# Nanobody mutations against a Halarcobacter RNase regulator domain

The target is the regulator of ribonuclease activity B domain-containing protein from Halarcobacter.

Target sequence: MEKNIKKFFNETAKENNLNLNNKLSWGFYFSHKQSDNLQEAKNLLDPNRYSSSEIIFENKTYYLCVEEISVHNVDSLYNRCKEFQTLAEKLHINSFDGFDVEEIAVS

Starting nanobody, numbered sequentially along the chain: QVQLQESGGGLVQPGGSLRLSCAASGSDFSDYDMGWYRQPPGKQREWVATIKFYGTTKYADSVKGRFAISRDNAKNTVYLQMNDLKPEDTAVYYCNARYYSSYSWGQGTQVTVSS

Modelled complex:
């Protein structure tokens, strides 16, 4: 079980008044030295699950930034992160960097 | 670890404008998502706006078209331009820095919109 995910649900959400029963904007991030492997990952994403996916270049690094507007719990977030970690390994992407979350407009 | 200090709050009449600033100290400001939250009197803190480390902005529906978030990475500063202020915008405004699931908060600046 990923300790950081449990800490997020048990501590960080409370500290920041996040209502985990609401839909939130979950961000997932890949970083790579080139855009090609990130574009391949982007092409494999389920088009019905993710509200956006963008490849950006910042600080000499390419990022694939994936947004999912949904409700997660510890298990579902862990499974999503594992899915992305596996995708990064399969496509030889330098790193799956992790997740963030933010509120969305009116929930 | 980043430290945040807000400024620019005050008393303003309805329809007026204010510009909030948030100075960051510490490392790696350009890697952080920056945001503004507010806590109205007697209510829980609520999200206002976010600017991602790569520049994309997002806004709460209640402030869209009136507020603009921006950042200056050279000055380690994030701004909130607040226009057409309404009494319901009265709150303590907090600057926030986020690196993945790690949050840092400022101490807040009071904005009061009253006749």
């Amino acid at each position: 079980m990923e300790k950081n995910i449990k800490k997020f649900f048990n501590e960080t959400a409370k500290e920041n008044n996040l209502n985990l029963n609401n839909k939130l904007s979950w961000g997932f991030y890949f970083s790579h030295k080139q855009s090609d492997n990130l574009q391949e990952a982007k092409n494999l994403l389920d088009p019905n699950r993710y509200s956006s996916s963008e490849i950006i270049f910042e600080n000499k690094t390419y990022y694939l930034c994936v947004e999912e507007i949904s409700v997660h719990n510890v298990d579902s977030l862990y499974n999503r992160c594992k899915e992305f970690q596996t995708l990064a390994e399969k496509l030889h992407i330098n790193s799956f960097d992790g997740f963030d979350v933010e509120e969305i407009a009116v929930s | 670890q980043v430290q945040l200090q807000e400024s620019g709050g005050g008393l303003v009449q309805p329809g007026g404008s204010l510009r909030l600033s948030c100075a960051a100290s510490g490392s790696d400001f350009s890697d952080y998502d920056m945001g503004w939250y507010r806590q109205p009197p007697g209510k829980q803190r609520e999200w206002v706006a976010t600017i991602k480390f790569y520049g994309t902005t997002k806004y709460a529906d209640s402030v869209k078209g009136r507020f603009a978030i921006s950042r200056d990475n050279a000055k380690n500063t994030v701004y909130l331009q607040m226009n057409d202020l309404k009494p319901e915008d009265t709150a303590v405004y907090y600057c926030n820095a986020r690196y993945y699931s790690s949050y840092s908060w400022g101490q807040g600046t009071q904005v009061t919109v009253s006749s």

Every structure and outcome here is a computer prediction, not a laboratory measurement.

## CDR2 and CDR3 at the target's sheet and helix

Trial 1 is F53S+Y103R. Binder F53, in CDR2, rests on target I56, E58 and Y63. Binder Y103, in CDR3, lies against T12 and N16 of a target helix and hydrogen-bonds to the backbone of target V101. The prediction flags a large affinity loss. The variant cannot be placed reliably on the target. Losing aromatic surface is a plausible cause, though either mutation could be responsible.

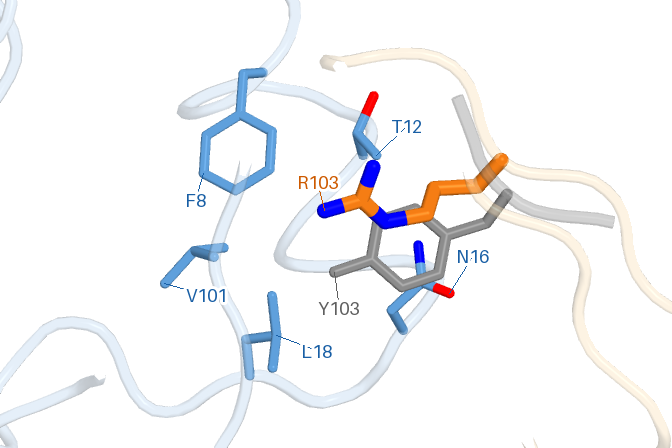
Binder Y103R near target T12, N16 and V101, with the old side chain gray, the new one orange and target residues blue. Here and below, any dashes link polar atoms that lie close in one sampled model; the text counts only contacts that most of the models share.

Trial 2, R98K+Y103S, changes the same tyrosine along with CDR3's R98, which forms salt bridges with target D100 and E102. The variant is predicted to be a worse binder than the starting design. Its position on the target is uncertain. Lysine keeps the charge but lacks arginine's broad hydrogen-bonding head, and serine offers little surface to the helix, so both may contribute.

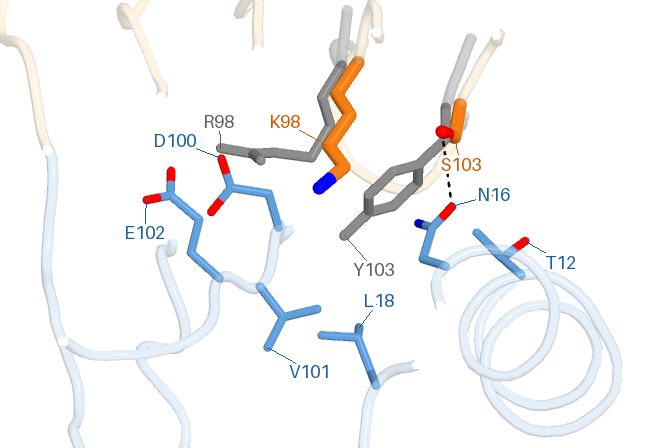
Binder R98K and Y103S with target T12, N16, D100 and E102.

Trial 3 is S101G+Y103I, pairing the helix-facing tyrosine with CDR3's S101, which sits against target F8 and F99. Binding is expected to decrease. Again no dependable complex emerges. Glycine may loosen the loop, and isoleucine, though hydrophobic, has neither tyrosine's flat ring nor its hydroxyl.

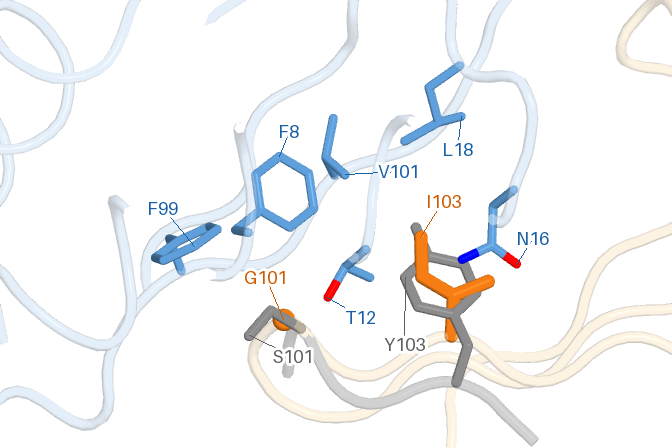
Binder S101G and Y103I with target F8, T12, N16 and F99.

Trial 4 is K52F+S101G. Binder K52, in CDR2, hydrogen-bonds to target Y29 and pairs with target D100 and E102. Predicted affinity falls far below that of the starting design, and the binding mode is unresolved. Phenylalanine cannot balance those carboxylates, which may explain the drop, but S101G is not tested alone. The starting design remains the best design so far.

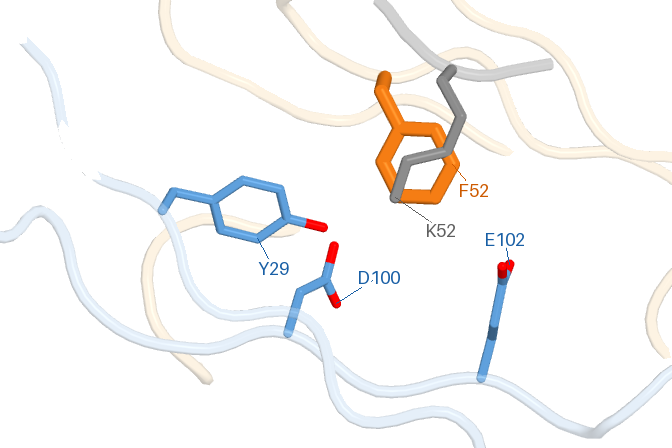
Binder K52F with target Y29, D100 and E102.

## CDR1 beside the target's N59 loop

Trial 5 is D31R alone. Binder D31 hydrogen-bonds to target N59. The prediction marks this as probably a better binder, and it becomes the best design so far. R31 only grazes target Y29, N59 and Y63, so its own contacts hardly explain the gain. Elsewhere, binder S30 takes over the bond to target N59 and binder Y100 bonds to target D97, while binder K58 loses target E67. A positive charge may simply suit this acidic surface better.

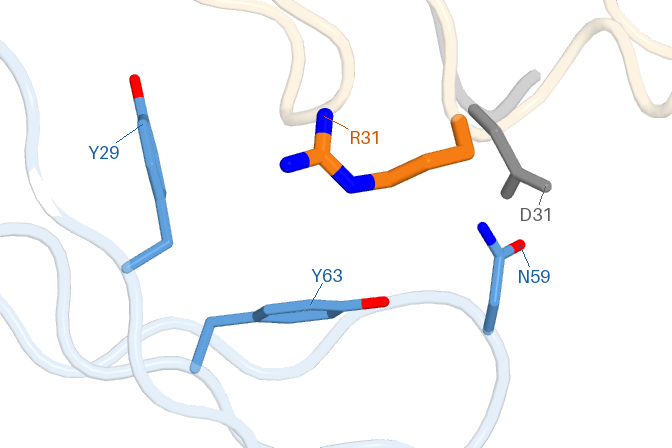
Binder D31R with target Y29, N59 and Y63.

## CDR2 at target E67 and E102

Trial 6 is T56K+K58R. Binder T56 has no lasting contact, and binder K58 forms a salt bridge with target E102. The pair appears beneficial to predicted binding and is carried forward with D31R. Binder K56 now pairs with target E67, while binder R58 bridges target E67 and E102 and lies against target I104. Better coverage of these glutamates is the likely reason, though the credit cannot be divided.

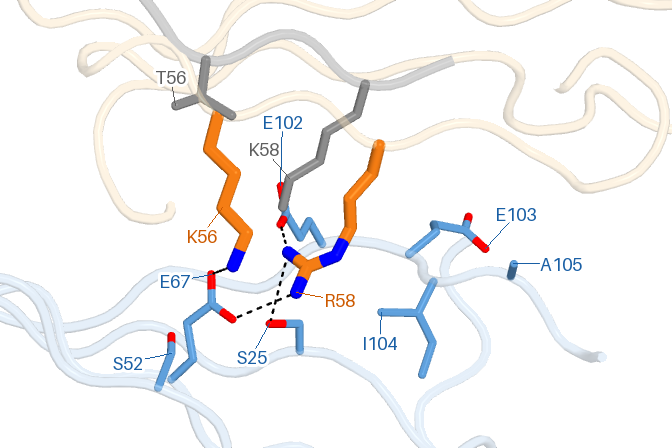
Binder T56K and K58R with target E67, E102 and I104.

Trial 7, R58S, replaces the arginine spanning target E67 and E102. The prediction flags a loss of affinity against the best design so far. Serine makes no sustained contact, and a new hydrogen bond from binder T50 to target E102 apparently does not compensate. This single mutation suggests that position 58 needs reach and positive charge.

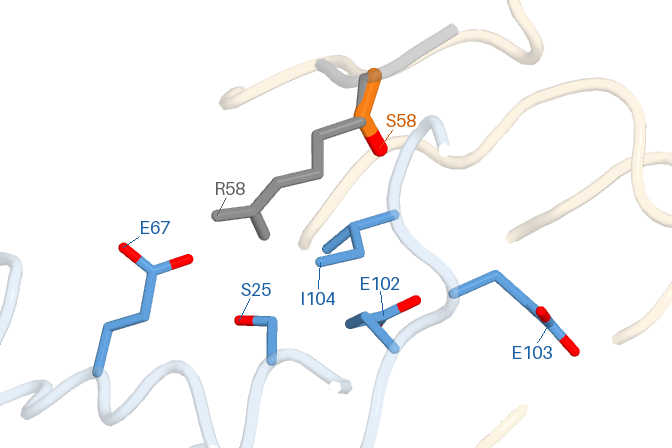
Binder R58S with target E67, E102 and I104.

## The CDR loops across the target's sheet

Trial 8 is R31E+R98L. Binder R31 lightly touches target Y29, N59 and Y63, and binder R98 pairs with target E102. The variant is modelled as a much worse binder than the best design so far. Binder E31 just brushes target N59, and binder L98 just brushes target D100 and V101. The salt bridge is gone, and the shift toward negative charge probably suits the acidic target poorly.

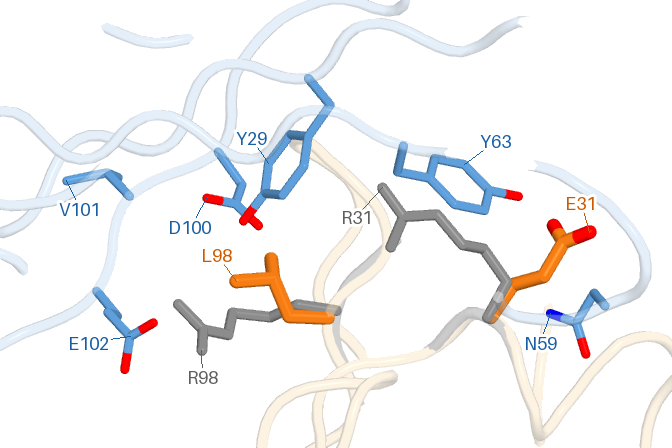
Binder R31E and R98L with target N59, Y63, D100 and E102.

Trial 9 is Y54D+R98T. Binder Y54, in CDR2, covers target I56 and C65, and binder R98 holds target E102. Binding is expected to decrease sharply. Binder D54 still touches target I56 but leaves C65 and sits close to the like-charged target E54, while binder T98 makes no stable contact. Lost hydrophobic cover and poorer charge pairing could both matter.

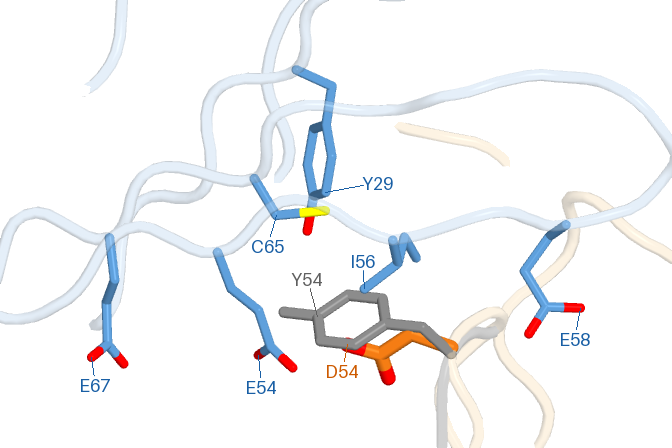
Binder Y54D with target E54, I56 and C65.

Trial 10 is K56Y+Y100M. Binder K56 pairs with target E67, and binder Y100, in CDR3, rests on target Y29 and D97 and hydrogen-bonds to D97. Computed affinity drops far below that of the best design so far. Binder Y56 trades the salt bridge for a hydrogen bond to target E54. Binder M100 still touches target Y29 and D97 but loses the hydrogen bond. These polar pairings seem to matter beyond simply filling space.

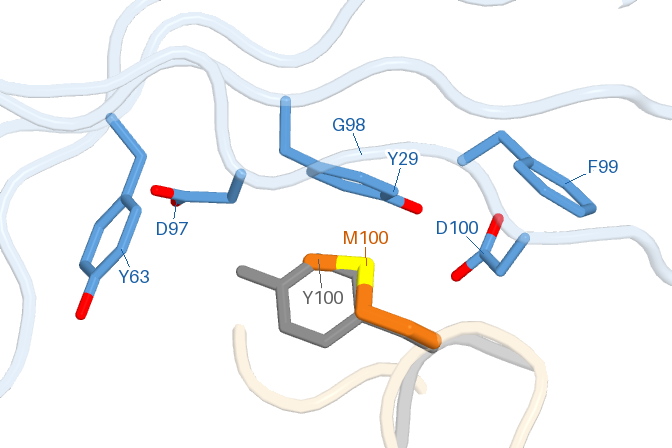
Binder Y100M with target Y29 and D97.

Trial 11, R58N+Y100F, changes the arginine at target E67 and E102 and the tyrosine bonded to target D97. The prediction is probably a worse binder. Binder N58 keeps only a neutral hydrogen bond to target E102. Binder F100 lies against target Y29, D97, G98 and F99 but has no hydroxyl to offer. Since R58S alone also lowers predicted binding, the hydroxyl's share is unclear.

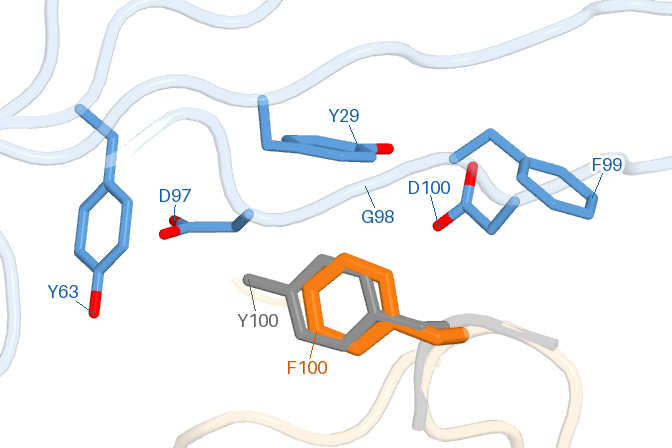
Binder Y100F with target Y29, D97, G98 and F99.

Trial 12 is Y54D+Y100K, replacing the tyrosine over target I56 and C65 and the one over target Y29 and D97. The pair appears strongly detrimental to predicted binding. Binder D54 bonds to the backbone of target E54 but again leaves C65. Binder K100 loses target Y29 and touches target D97 without forming a salt bridge. Added positive charge probably cannot make up for the missing rings.

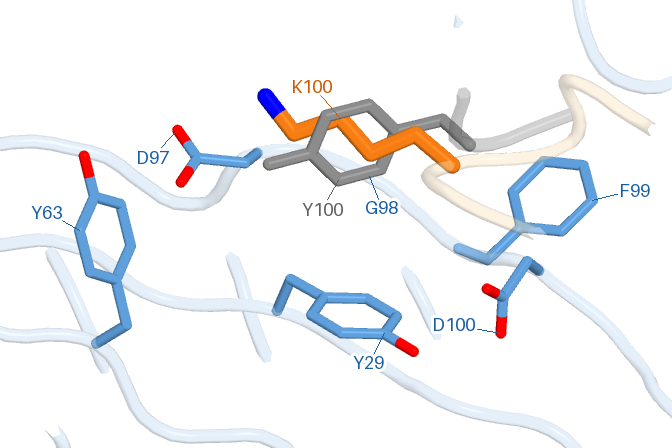
Binder Y100K with target Y29, D97 and D100.

## CDR1 and CDR2 around the target's D100–E102 strand

Trial 13 is R58A, another single mutation of the arginine that holds target E67, E102 and I104. A loss of predicted affinity is flagged. Like serine, alanine makes no lasting contact, and binder T50 again bonds to target E102. The agreement supports the inference that the long, charged side chain does useful work here.

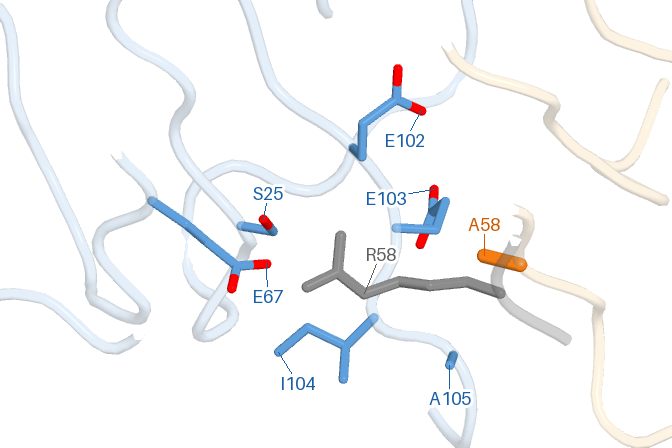
Binder R58A with target E67, E102 and I104.

Trial 14 is D33E+Y59W. Binder D33, in CDR1, sits near the like-charged target D100, and binder Y59, in CDR2, only skims target A105. The variant is predicted to bind better than the best design so far, and both mutations are kept. Their own contacts do not explain this, since binder E33 stays near target D100 and binder W59 still skims target A105. The effect may be indirect: binder Y37 and T50 gain hydrogen bonds to target E103 and E102, respectively, although binder K52 loses its salt bridge to target E102.

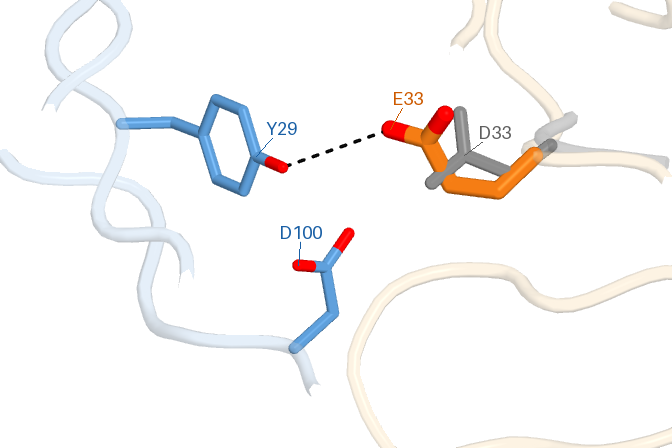
Binder D33E with target Y29 and D100.

## CDR1 and the CDR3 tip

Trial 15 is R31I+S101M. Binder R31 now rests on target Y63, and binder S101 lies against target F8 and F99. Binding is expected to decrease by a large margin. Binder I31 leaves target Y63 and only grazes target N59. Binder M101 adds contact with target N4, but binder Y100 loses its hydrogen bond to target D97. The lost charge, or a bulkier residue shifting CDR3, could be responsible.

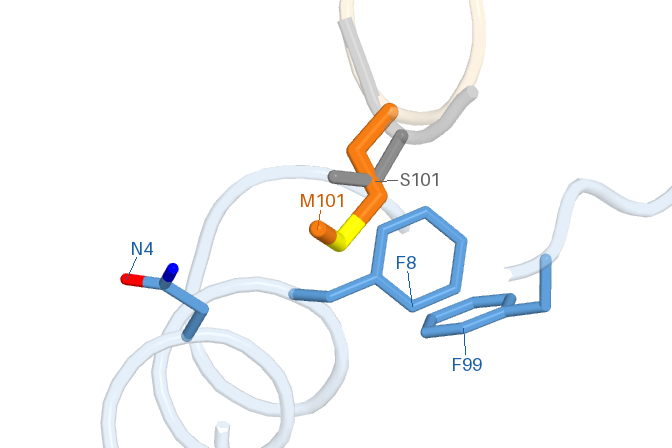
Binder S101M with target N4, F8 and F99.

Trial 16 is E33R+S101D, changing the glutamate near target D100 and the serine against target F8 and F99. Predicted affinity decreases relative to the best design so far. Binder R33 forms salt bridges with target E102 and E103, but binder R58 loses its own to target E102. Binder D101 leaves target F99 and makes only faint contact with target N4, F8 and T12. The arginines may compete, and aspartate probably suits the aromatic patch poorly.

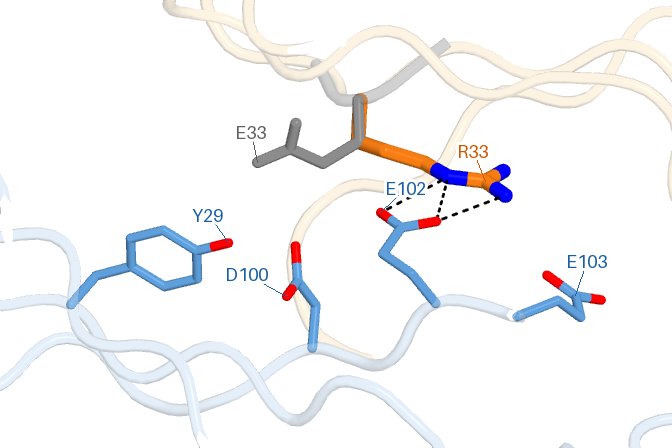
Binder E33R with target D100, E102 and E103.

## The interface as a whole

The overall best is the trial 14 design, D31R+D33E+T56K+K58R+Y59W. It is predicted to bind far better than the starting design, with a confidently modelled interface.

Final sequence: QVQLQESGGGLVQPGGSLRLSCAASGSDFSRYEMGWYRQPPGKQREWVATIKFYGKTRWADSVKGRFAISRDNAKNTVYLQMNDLKPEDTAVYYCNARYYSSYSWGQGTQVTVSS

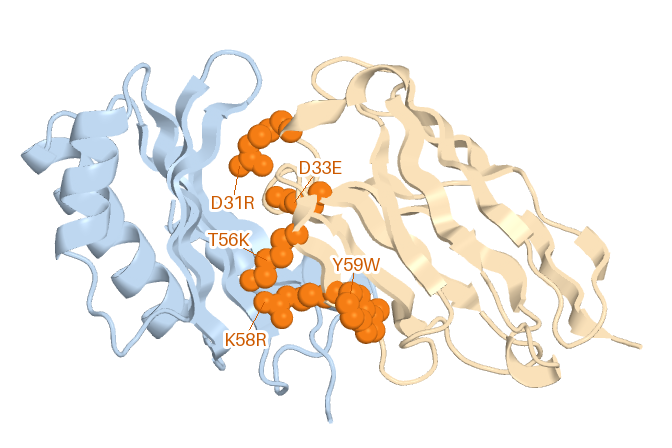
The whole final complex, with the target pale blue, the binder pale orange and side chains that differ from the start as orange spheres.

The predictions favor long, positive side chains aimed at the target's acidic residues: binder K52 at target D100, binder K56 at target E67, binder R58 at target E67 and E102, and binder R98, which ends up at target E103. They also favor arginine over aspartate at binder position 31, by target Y63. Only positions 31 and 58 are tested by single mutations, so the evidence is firmest there.

Around these charges, the predictions favor aromatic rings: binder F53 and Y54 over target I56 and C65, binder Y100 on target Y29 with a hydrogen bond to D97, and binder Y103 along the target helix at F8, T12 and N16. Serine at binder position 101, against target F8 and F99, fares better than any variant replacing it. Binder E33 and W59 are favored together, for unclear reasons.

The predictions argue against short, neutral residues at binder position 58 and, less directly, against removing the rings, replacing R98 or putting acids at binder positions 54 and 101. New positive charge is not enough by itself: it seems to help when it leaves the aromatic contacts and existing salt bridges largely in place.